A Nanobody on the Last Helix of a Sulfobacillus Dehydratase

Near the very end of this target's chain, a leucine sits on a helix with an aspartate on one side and another leucine on the other. Greasy and charged at once, this small patch is where our nanobody starts. The target is 4a-hydroxytetrahydrobiopterin dehydratase from Sulfobacillus, an enzyme that helps recycle the cofactor tetrahydrobiopterin. The structures and the binding outcomes below are all computed predictions, not laboratory measurements.

The target sequence: MRLSQDKVVTELQHMPGWEWVSPGAIRKEFVFADFTGSVQFVGRTVHPANAMGHHPDIDIRYNRVLITLTTHDEGGVTAKDLELAQKLDLLE

The starting nanobody: EVQLQASGGGLVQAGGSLRLSCAASGSLPSNYIMAWYRQSPGKERELVAKSRNKYALYADSVKGRFTISNDAAKNTVDLQMNSLKPEDTAVYYCNASWIYKSGNNPTKIRVWGQGTQVTVSS

The two are predicted to dock like this:
Amino acid sequence: MRLSQDKVVTELQHMPGWEWVSPGAIRKEFVFADFTGSVQFVGRTVHPANAMGHHPDIDIRYNRVLITLTTHDEGGVTAKDLELAQKLDLLE
Amino acid sequence: EVQLQASGGGLVQAGGSLRLSCAASGSLPSNYIMAWYRQSPGKERELVAKSRNKYALYADSVKGRFTISNDAAKNTVDLQMNSLKPEDTAVYYCNASWIYKSGNNPTKIRVWGQGTQVTVSS
């Protein structure tokens, strides 16, 4: 179920680095020492994403990984996006 | 200053259970991650489990046997260890970490507790 922007922004206050992106996604940039770190981080995301049946959009640029989460079927952010975001923070 | 105190270690027979507890004193920011690490003699310290809020991540060697749990009201993190094996013998350390952000430059802060010995006999 799609969450309102106000609800999402409230939840983001305890999710450092995650930002609301119009019209309905959340996004965070993860920074590593080098490209190896970036790719290894992306590899670590596979299991939690598959386990939830919910997957991020991933943009790798050298030592930076931009993660965007949205629920395409709902056209916005859902509790699954917030849950996966917090699991990904544990992988950093 | 944050200080961590681990407790609950001891001697137990293989197949038994123990529950470790780690209590934090001082002020923790809301974004902290609590973790348990362990170190056997002659080996590197390794991650056992870490969690924030209701989410957790476990080392493969302990999945299904160990459960990490937080109590944010008490600033404690517990590690329930079931089906213990001799290879689980180690000193267990709790750890707290968080991101401190001043301007655009985040810094990761880490605090370590004193270890507690867990010994699993055959």

Residues are numbered straight along each chain. That leucine is the target's Leu90, between Asp89 and Leu91. In the starting model, the binder's Ile33 (first binding loop) and Lys50 (start of the second) pack on it, and Lys50 also hydrogen-bonds to its backbone. Along the second loop, Arg52 forms a salt bridge with Asp89, Tyr55 lies over Glu83, Gln86 and Lys87, and Leu57 packs on Leu91. Each mutant below is compared with the running best, which at first is this starting design.

Problem: Suppose Asn31Ala + Pro106Val were introduced into the binder. What would happen to its binding?

Solution: It would likely improve, and this double mutant becomes the running best. Asn31, in the first loop, has no steady contact with the target; Ala31 packs on the target's His14 and Pro16. Position 106, in the third loop, touches nothing steadily before or after. Lys50 also gains a hydrogen bond to the backbone of Glu92. A small nonpolar side chain probably suits the spot beside Pro16, though the two mutations are not tested apart.

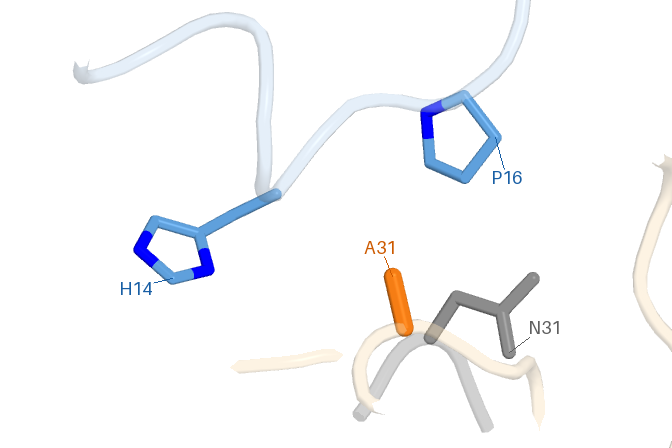
Asn31Ala in close-up, with the old side chain gray, the new one orange and the target's His14 and Pro16 blue. Each close-up shows one of several predicted models, with close polar atoms joined by dashes; the discussion ignores those that don't recur across predictions.

Problem: Would Ile33Val + Tyr55Glu be a step backward for this binder?

Solution: Yes, predicted binding worsens by a wide margin, and the running best stays. Before the change, Ile33 packs on Leu90 and Tyr55 on Glu83, Gln86 and Lys87. For the mutant, the model settles on no reliable arrangement, so its new contacts can't be read. One plausible reason is that Glu55 gives up a broad aromatic surface for a charged group, but Ile33Val came along too.

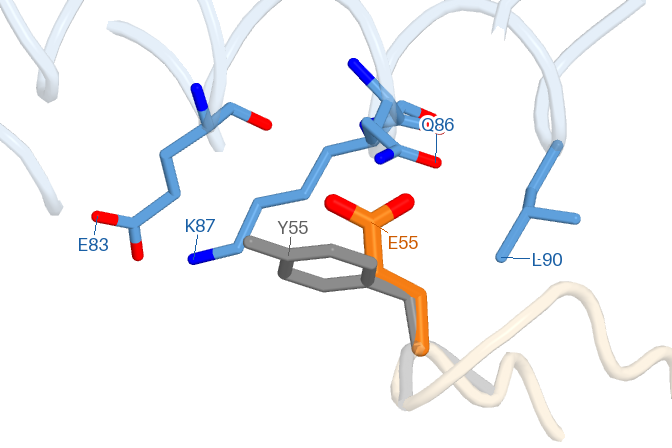
Tyr55Glu, laid onto the earlier design's pose, with the target's Glu83, Gln86, Lys87 and Leu90.

Problem: I was wondering whether Leu57Thr makes this a weaker binder of the target. Does it?

Solution: Yes, a weaker binder, by prediction, so the mutation is not kept. Leu57, at the far end of the second loop, packs on both Leu90 and Leu91. Thr57 reaches only Leu90, and Lys50 loses its hydrogen bond to the Leu90 backbone. Threonine is smaller and more polar than leucine, which probably makes it a poorer partner for two leucines.

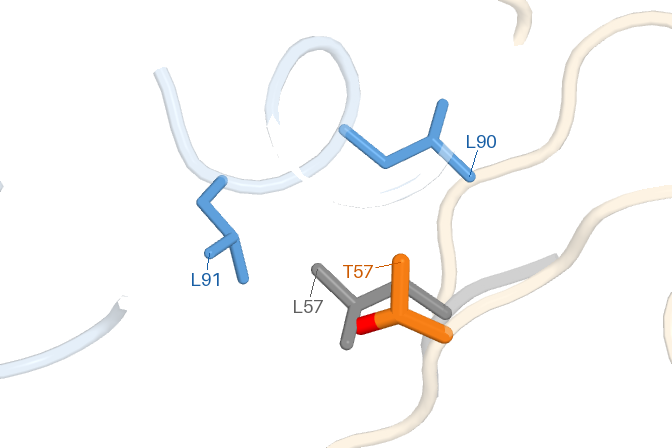
Leu57Thr beside the target's Leu90 and Leu91.

Problem: Is the Lys50Ile + Arg52Asn mutant expected to keep, gain or lose binding to the target?

Solution: Likely to lose binding, and the running best is unchanged. Ile50 still packs on Leu90 but drops Lys50's hydrogen bonds to the backbones of Leu90 and Glu92. Asn52 packs on Leu90, while Arg52's salt bridge with Asp89 disappears. The whole pose shifts, costing Ala31 its packing on Pro16 and Asn53 its hydrogen bond to Gln86. Losing two positive charges beside an acidic patch probably hurts, though the pair can't say which loss matters more.

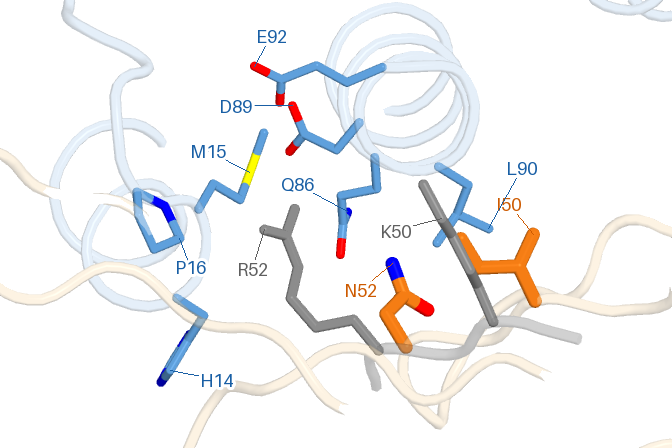
Lys50Ile and Arg52Asn, with target residues including Pro16, Gln86, Asp89, Leu90 and Glu92.

Problem: Suppose Tyr55Arg + Leu57Ile were introduced. What would happen to binding?

Solution: It would probably weaken, and by a lot; neither mutation is carried forward. Tyr55 covers Glu83, Gln86 and Lys87, while Leu57 packs on Leu90 and Leu91. The mutant gets no dependable pose, so what replaces those contacts is unknown. Arg55 would bring a positive charge towards Lys87, a possible source of repulsion, but Leu57Ile could share the blame.

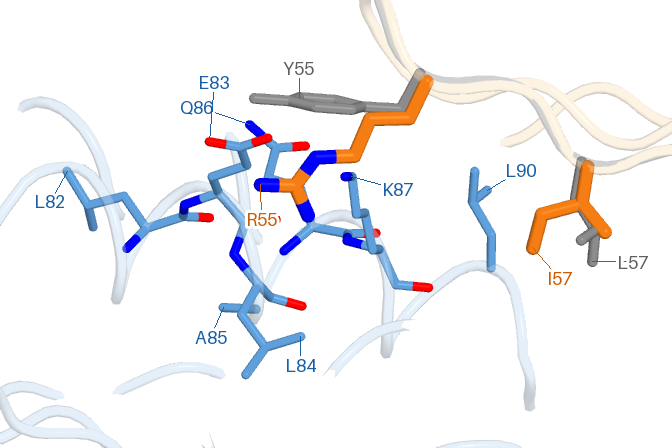
Tyr55Arg and Leu57Ile, laid onto the earlier design's pose, with target residues including Glu83, Gln86, Lys87 and Leu90.

Problem: Would Ile33Val + Arg52Tyr be a step backward?

Solution: No, more like standing still: predicted binding is about the same, and the running best stays. Val33 loses the steady packing Ile33 had on Leu90, and Leu57 lets go of Leu91. Tyr52 gives up the salt bridge with Asp89 but hydrogen-bonds to it instead, and packs on Gln86, Asp89 and Leu90. The new contacts at position 52 may roughly pay for the losses.

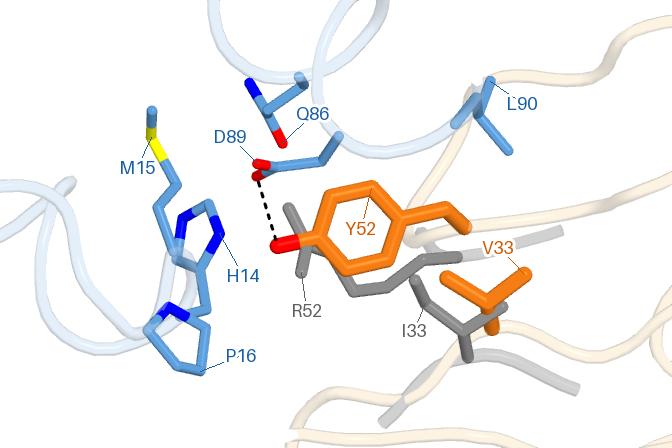
Ile33Val and Arg52Tyr, with target residues including Pro16, Gln86, Asp89 and Leu90.

Problem: Does Ser51Lys make this nanobody a weaker binder of the target?

Solution: Not weaker, just equivalent, as far as the model can tell, and the running best is kept. Ser51 sits in the second loop but only grazes Leu90, and Lys51 does the same. With so little contact on either side of the change, the side chain here probably has little say.

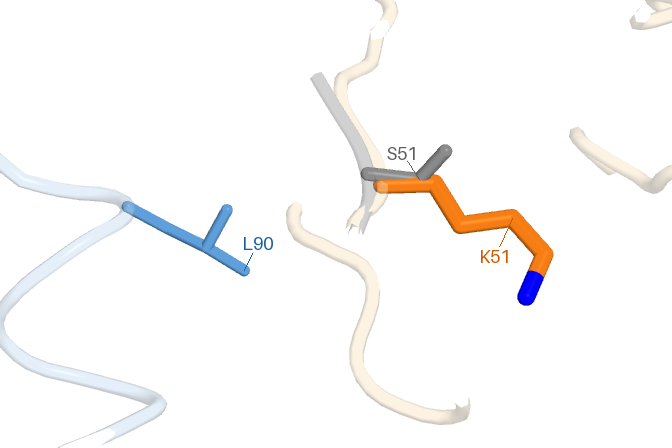
Ser51Lys near the target's Leu90.

Problem: I would be grateful to learn whether Ala31Met + Tyr55Leu + Leu57Phe + Ile99Leu is expected to keep, gain or lose binding.

Solution: Likely to lose a great deal of it, so the running best stands. All four positions are in use beforehand: Ala31 on His14 and Pro16, Tyr55 on Glu83, Gln86 and Lys87, Leu57 on Leu90 and Leu91, and Ile99, in the third loop, on Pro16. The mutant's pose is too uncertain to show what becomes of them. All four replacements are nonpolar, so greasiness alone is probably not enough here; no single one can be blamed.

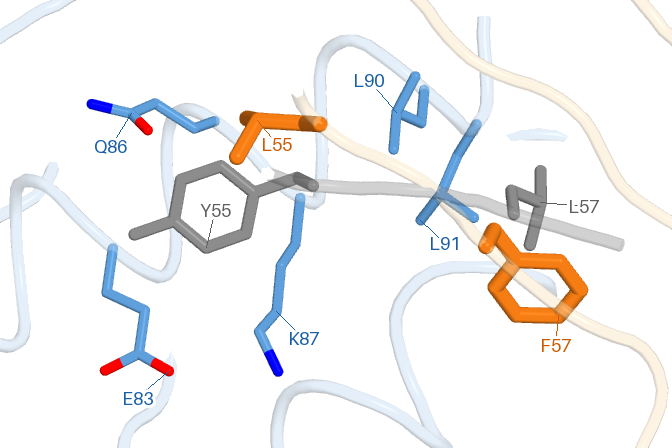
Tyr55Leu and Leu57Phe, with the target's Glu83, Gln86, Lys87, Leu90 and Leu91.

Problem: Suppose the binder carried Ile33Val + Arg52Ala + Tyr55Phe + Lys101Thr. What would happen?

Solution: Binding would probably weaken sharply, and none of the four is kept. Two salt bridges are at stake, Arg52 with Asp89 and Lys101, in the third loop, with Glu19. Ile33 also packs on Leu90, and Tyr55 on its usual trio. No trustworthy pose emerges for the mutant. Removing two positive charges that face acidic residues is a likely cost, but four changes at once leave the cause open.

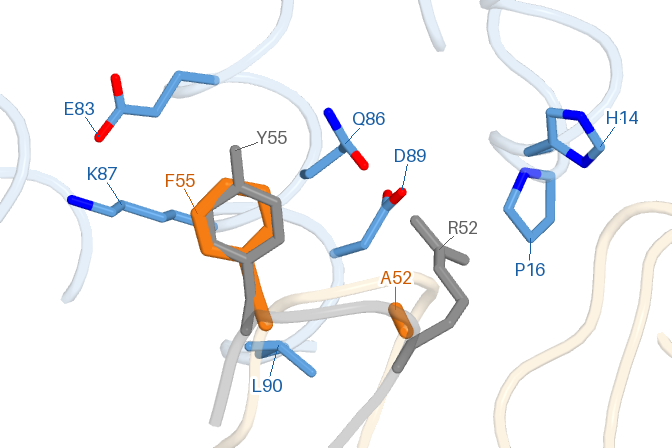
Arg52Ala and Tyr55Phe, with target residues including Glu83, Gln86, Lys87, Asp89 and Leu90.

Problem: Would Arg52Thr, on its own, be a step backward for this binder?

Solution: No, a large step forward by prediction, and Arg52Thr joins the running best. The salt bridge with Asp89 goes, yet Thr52 hydrogen-bonds to Gln86 and packs on Gln86 and Leu90. In the first loop, Ser30 now hydrogen-bonds to the backbone of Gln13, Ala31 pairs backbone to backbone with Gln13, and Ala31 also packs on Met15. In exchange, Ile33 leaves Leu90, Lys50 loses its hydrogen bond to the Leu90 backbone, and Asn53 loses Gln86. The new contacts with Gln86 and the first loop's closer hold probably outweigh these losses.

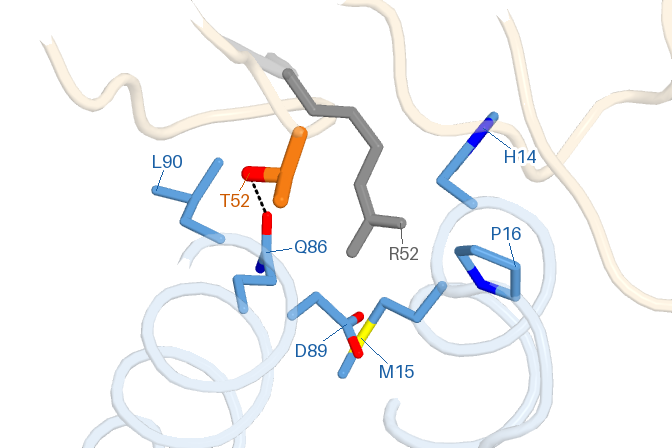
Arg52Thr, with target residues including His14, Met15, Pro16, Gln86, Asp89 and Leu90.

Problem: Does Lys50Val + Leu57Trp make this a weaker binder?

Solution: Yes, a much weaker one in the model's view, and the running best stays. Lys50 packs on Leu90 and hydrogen-bonds to the backbone of Glu92; Leu57 packs on Leu90. Where the mutant sits is unclear. Valine cannot make Lys50's hydrogen bond, which may be part of the problem, but the much bulkier Trp57 arrives at the same time.

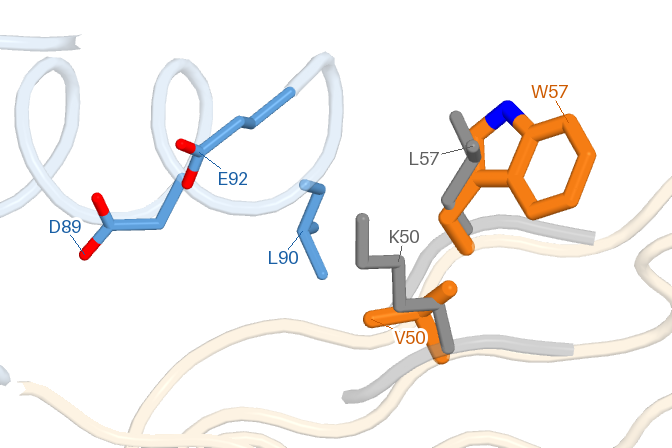
Lys50Val and Leu57Trp, laid onto the earlier design's pose, with the target's Asp89, Leu90 and Glu92.

Problem: Leu57Thr comes round again, now alongside Thr52. Is it expected to keep, gain or lose binding?

Solution: Likely to lose binding, and heavily this time; Leu57 stays. Leu57 packs on Leu90, whereas Thr57 has no steady contact with the target, and the pose shifts. As before, the likeliest reason is that a small, polar side chain makes a poor substitute for leucine against Leu90.

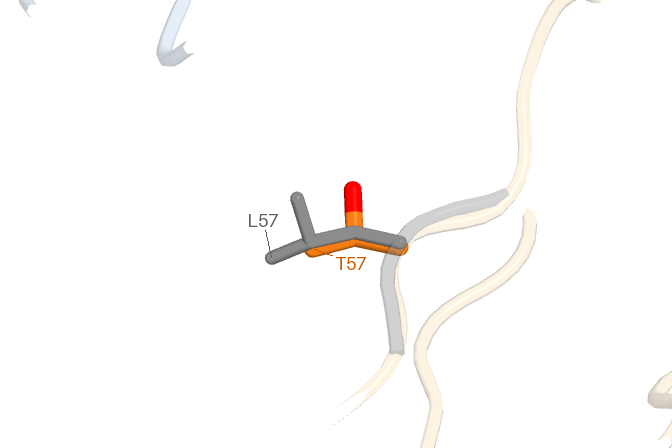
Leu57Thr, with the old binder laid onto the new pose and no target residue close enough to be drawn.

Problem: Suppose Ile99Val + Asn104Gly + Asn105His + Arg110Asp were introduced into the third loop. What would happen to binding?

Solution: It would likely improve, and all four mutations enter the running best. Val99 packs on Pro16 and Gly17 just as Ile99 did. His105 gains a hydrogen bond to Arg64, where Asn105 had no steady contact. Val106, already present, now packs on Glu29 and Val31, and its backbone hydrogen-bonds to Arg64. Gly104 and Asp110 touch nothing steadily. The added contacts probably help, but the credit can't be divided among the four.

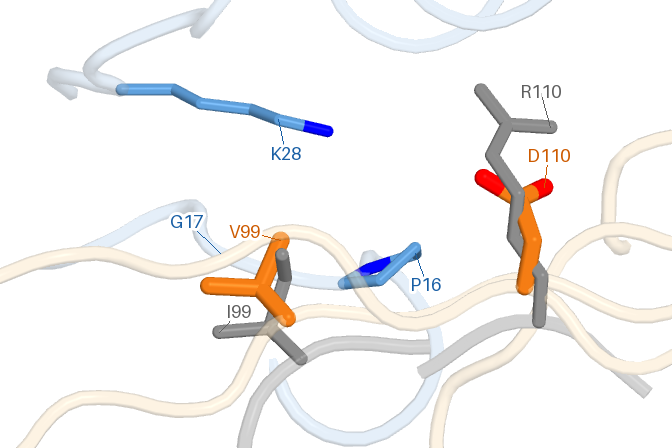
Ile99Val and Arg110Asp, with the target's Pro16, Gly17 and Lys28.

Problem: Would Tyr32Gly be a step backward?

Solution: Yes, predicted binding worsens greatly, and Tyr32 is retained. This is surprising from the contacts alone, since Tyr32, in the first loop, merely brushes Pro16. But with Gly32, Ile33 loses its packing on Pro16, Val99 its packing on Gly17, and Lys54 its backbone hydrogen bond to Gln86. Perhaps the large aromatic ring supports its neighbors more than it grips the target.

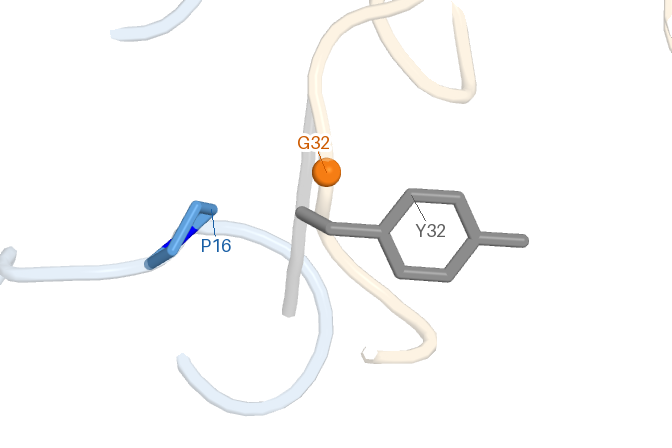
Tyr32Gly near the target's Pro16.

Problem: Does Ser30Glu + Trp98Tyr + Val99Lys + Val106Tyr make this a weaker binder?

Solution: Yes, a weaker binder, by prediction, and the running best holds. Glu30 loses Ser30's hydrogen bond to the Gln13 backbone, and Tyr98 loses even Trp98's light touch on Pro16. Lys99 still packs on Pro16 and Gly17 and gains a salt bridge with Glu92, but lies near the like-charged Lys28. Tyr106 leaves Glu29, Val31 and Arg64 to pack on Gly17 and Glu19, with a hydrogen bond to Glu19. His105 loses Arg64, and Lys108 its salt bridge with Glu92. The new contacts probably don't cover the losses; which mutation does most harm is unknown.

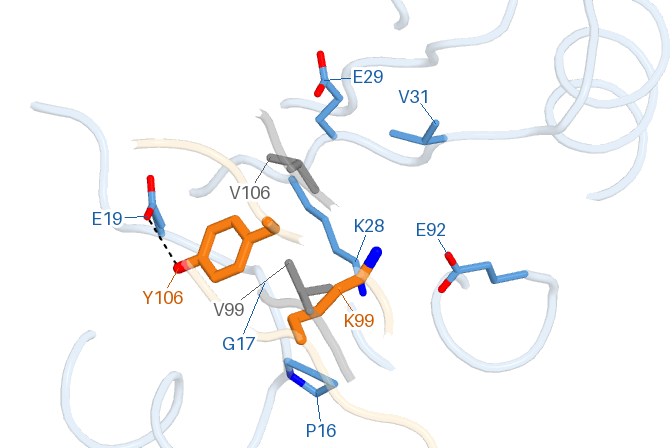
Val99Lys and Val106Tyr, with target residues including Pro16, Gly17, Glu19, Lys28 and Glu92.

Problem: Is Tyr32Val + Lys50Gln + Thr52Asn + Leu57Ile expected to keep, gain or lose binding?

Solution: Likely to lose much of it, so nothing changes in the running best. Tyr32 only skims Pro16, but the others work harder: Lys50 on Leu90 and the Glu92 backbone, Thr52 on Gln86 and Leu90, Leu57 on Leu90. The model offers no firm pose for the mutant. These are fairly mild swaps, so the site is probably particular about shape as well as polarity, though the culprit stays hidden.

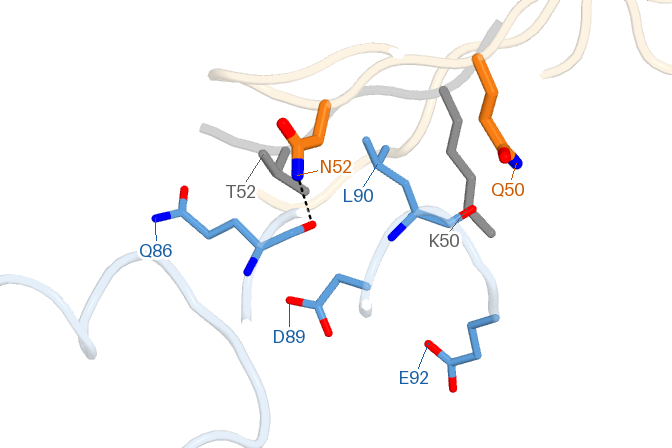
Lys50Gln and Thr52Asn, with the target's Gln86, Asp89, Leu90 and Glu92.

Problem: Suppose Val99Leu + Val106Asn were introduced. What would happen to binding?

Solution: It would probably weaken, and both valines stay. Leu99 merely skims Pro16, Gly17, Lys28 and Glu29, where Val99 packs firmly on the first two. Asn106 keeps a backbone hydrogen bond to Arg64 and adds hydrogen bonds with Glu29, but no longer packs on Glu29 and Val31. His105 now packs on Arg64, while Lys108 loses its salt bridge with Glu92. Less nonpolar packing is a likely reason, shared between the two positions.

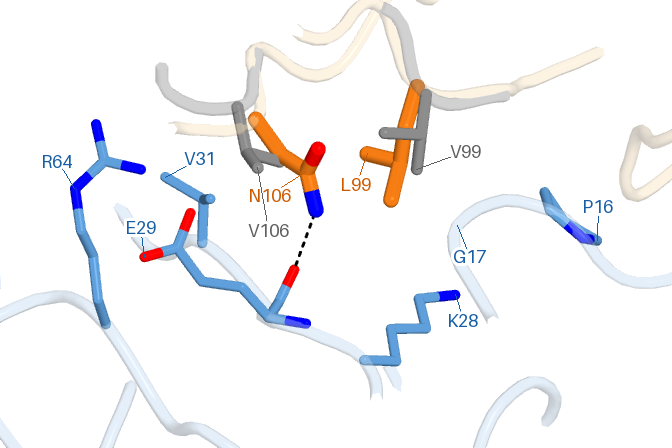
Val99Leu and Val106Asn, with target residues including Pro16, Gly17, Glu29, Val31 and Arg64.

Problem: Would Ser30Ala be a step backward?

Solution: No, more like standing still: the prediction is about the same, and Ser30 stays in the running best. Ser30 hydrogen-bonds to the backbone of Gln13, and Ala30 only grazes Gln13 and His14. That hydrogen bond probably contributes little overall.

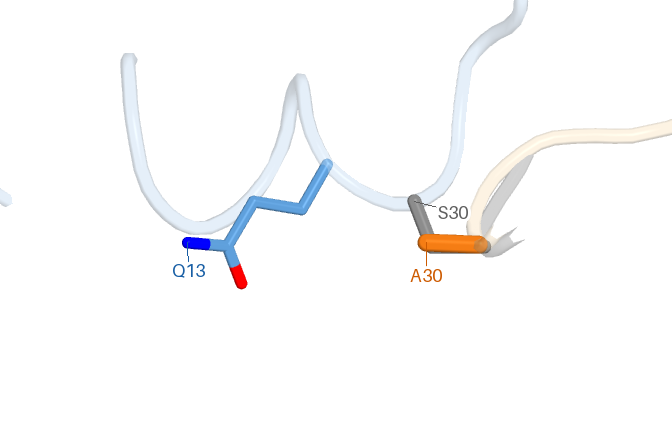
Ser30Ala beside the target's Gln13.

Problem: Does Ile33Tyr + Lys50Glu + Asn53His + Val99Leu make this a weaker binder?

Solution: Yes, far weaker, the model suggests, and the running best survives. Ile33 packs on Pro16 and Asp89, Lys50 on Leu90 with its hydrogen bond to the Glu92 backbone, Asn53 on His14, and Val99 on Pro16 and Gly17. No clear pose replaces them. Glu50 would put a negative charge near Asp89 and Glu92, a probable source of repulsion, but the four mutations are not separated.

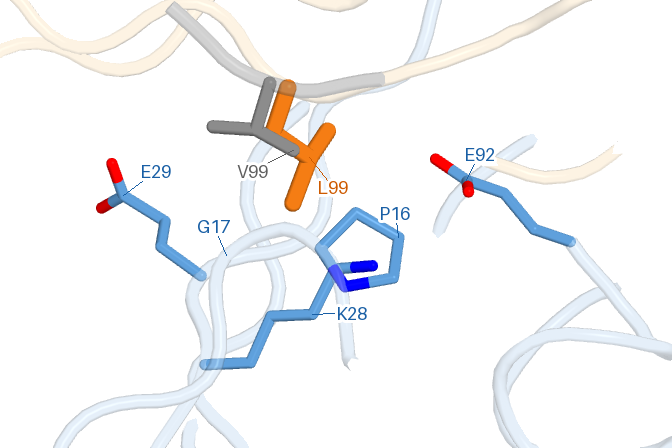
Val99Leu, laid onto the earlier design's pose, with target residues including Pro16, Gly17, Lys28 and Glu92.

The overall best is therefore the starting nanobody with Asn31Ala, Pro106Val, Arg52Thr, Ile99Val, Asn104Gly, Asn105His and Arg110Asp, predicted to bind far better than where it began.

The final nanobody: EVQLQASGGGLVQAGGSLRLSCAASGSLPSAYIMAWYRQSPGKERELVAKSTNKYALYADSVKGRFTISNDAAKNTVDLQMNSLKPEDTAVYYCNASWVYKSGGHVTKIDVWGQGTQVTVSS

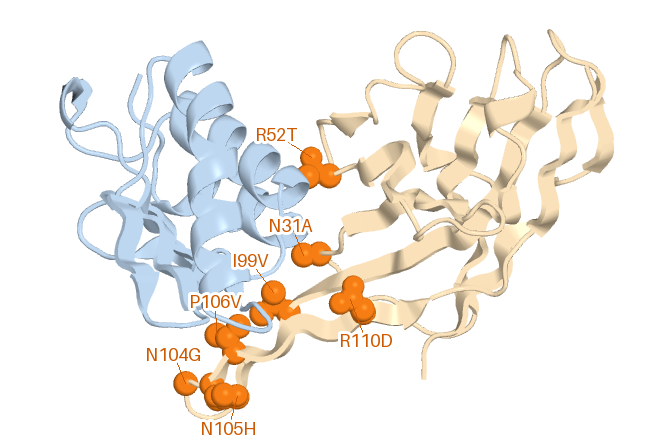
The whole final complex, with the target pale blue, the binder pale orange and the side chains that differ from the start as orange spheres.

So what does this target want from a binder? The clearest lessons come from single mutations. At position 52 the predictions favor threonine, which meets Gln86 and Leu90, over an arginine bridging to Asp89. At 57 they favor leucine against Leu90, and threonine fails there twice. At 32 they favor keeping tyrosine over glycine, even though it hardly meets the target. Positions 30 and 51 look tolerant: alanine and lysine, respectively, change little.

Other lessons rest on mutations made together, so they are softer. Lys50, packed on Leu90 and bonded to the Glu92 backbone, is best left alone: every mutant that replaces it is predicted to do worse. The same goes for Tyr55 over Glu83, Gln86 and Lys87. A small alanine at 31 seems to suit His14, Met15 and Pro16. In the third loop, valines at 99 and 106 appear to fit Pro16 and Gly17, and Glu29 and Val31, while His105 reaches Arg64. Lys54, Lys101 and Lys108 form salt bridges with Glu11, Glu19 and Glu92, a sensible match of charges, though only Lys101 was ever changed, and never alone.

What the predictions advise against is a polar stand-in for Leu57, the loss of the ring at Tyr32, and, more tentatively, an acidic residue at 50 or changes to several contact positions at once.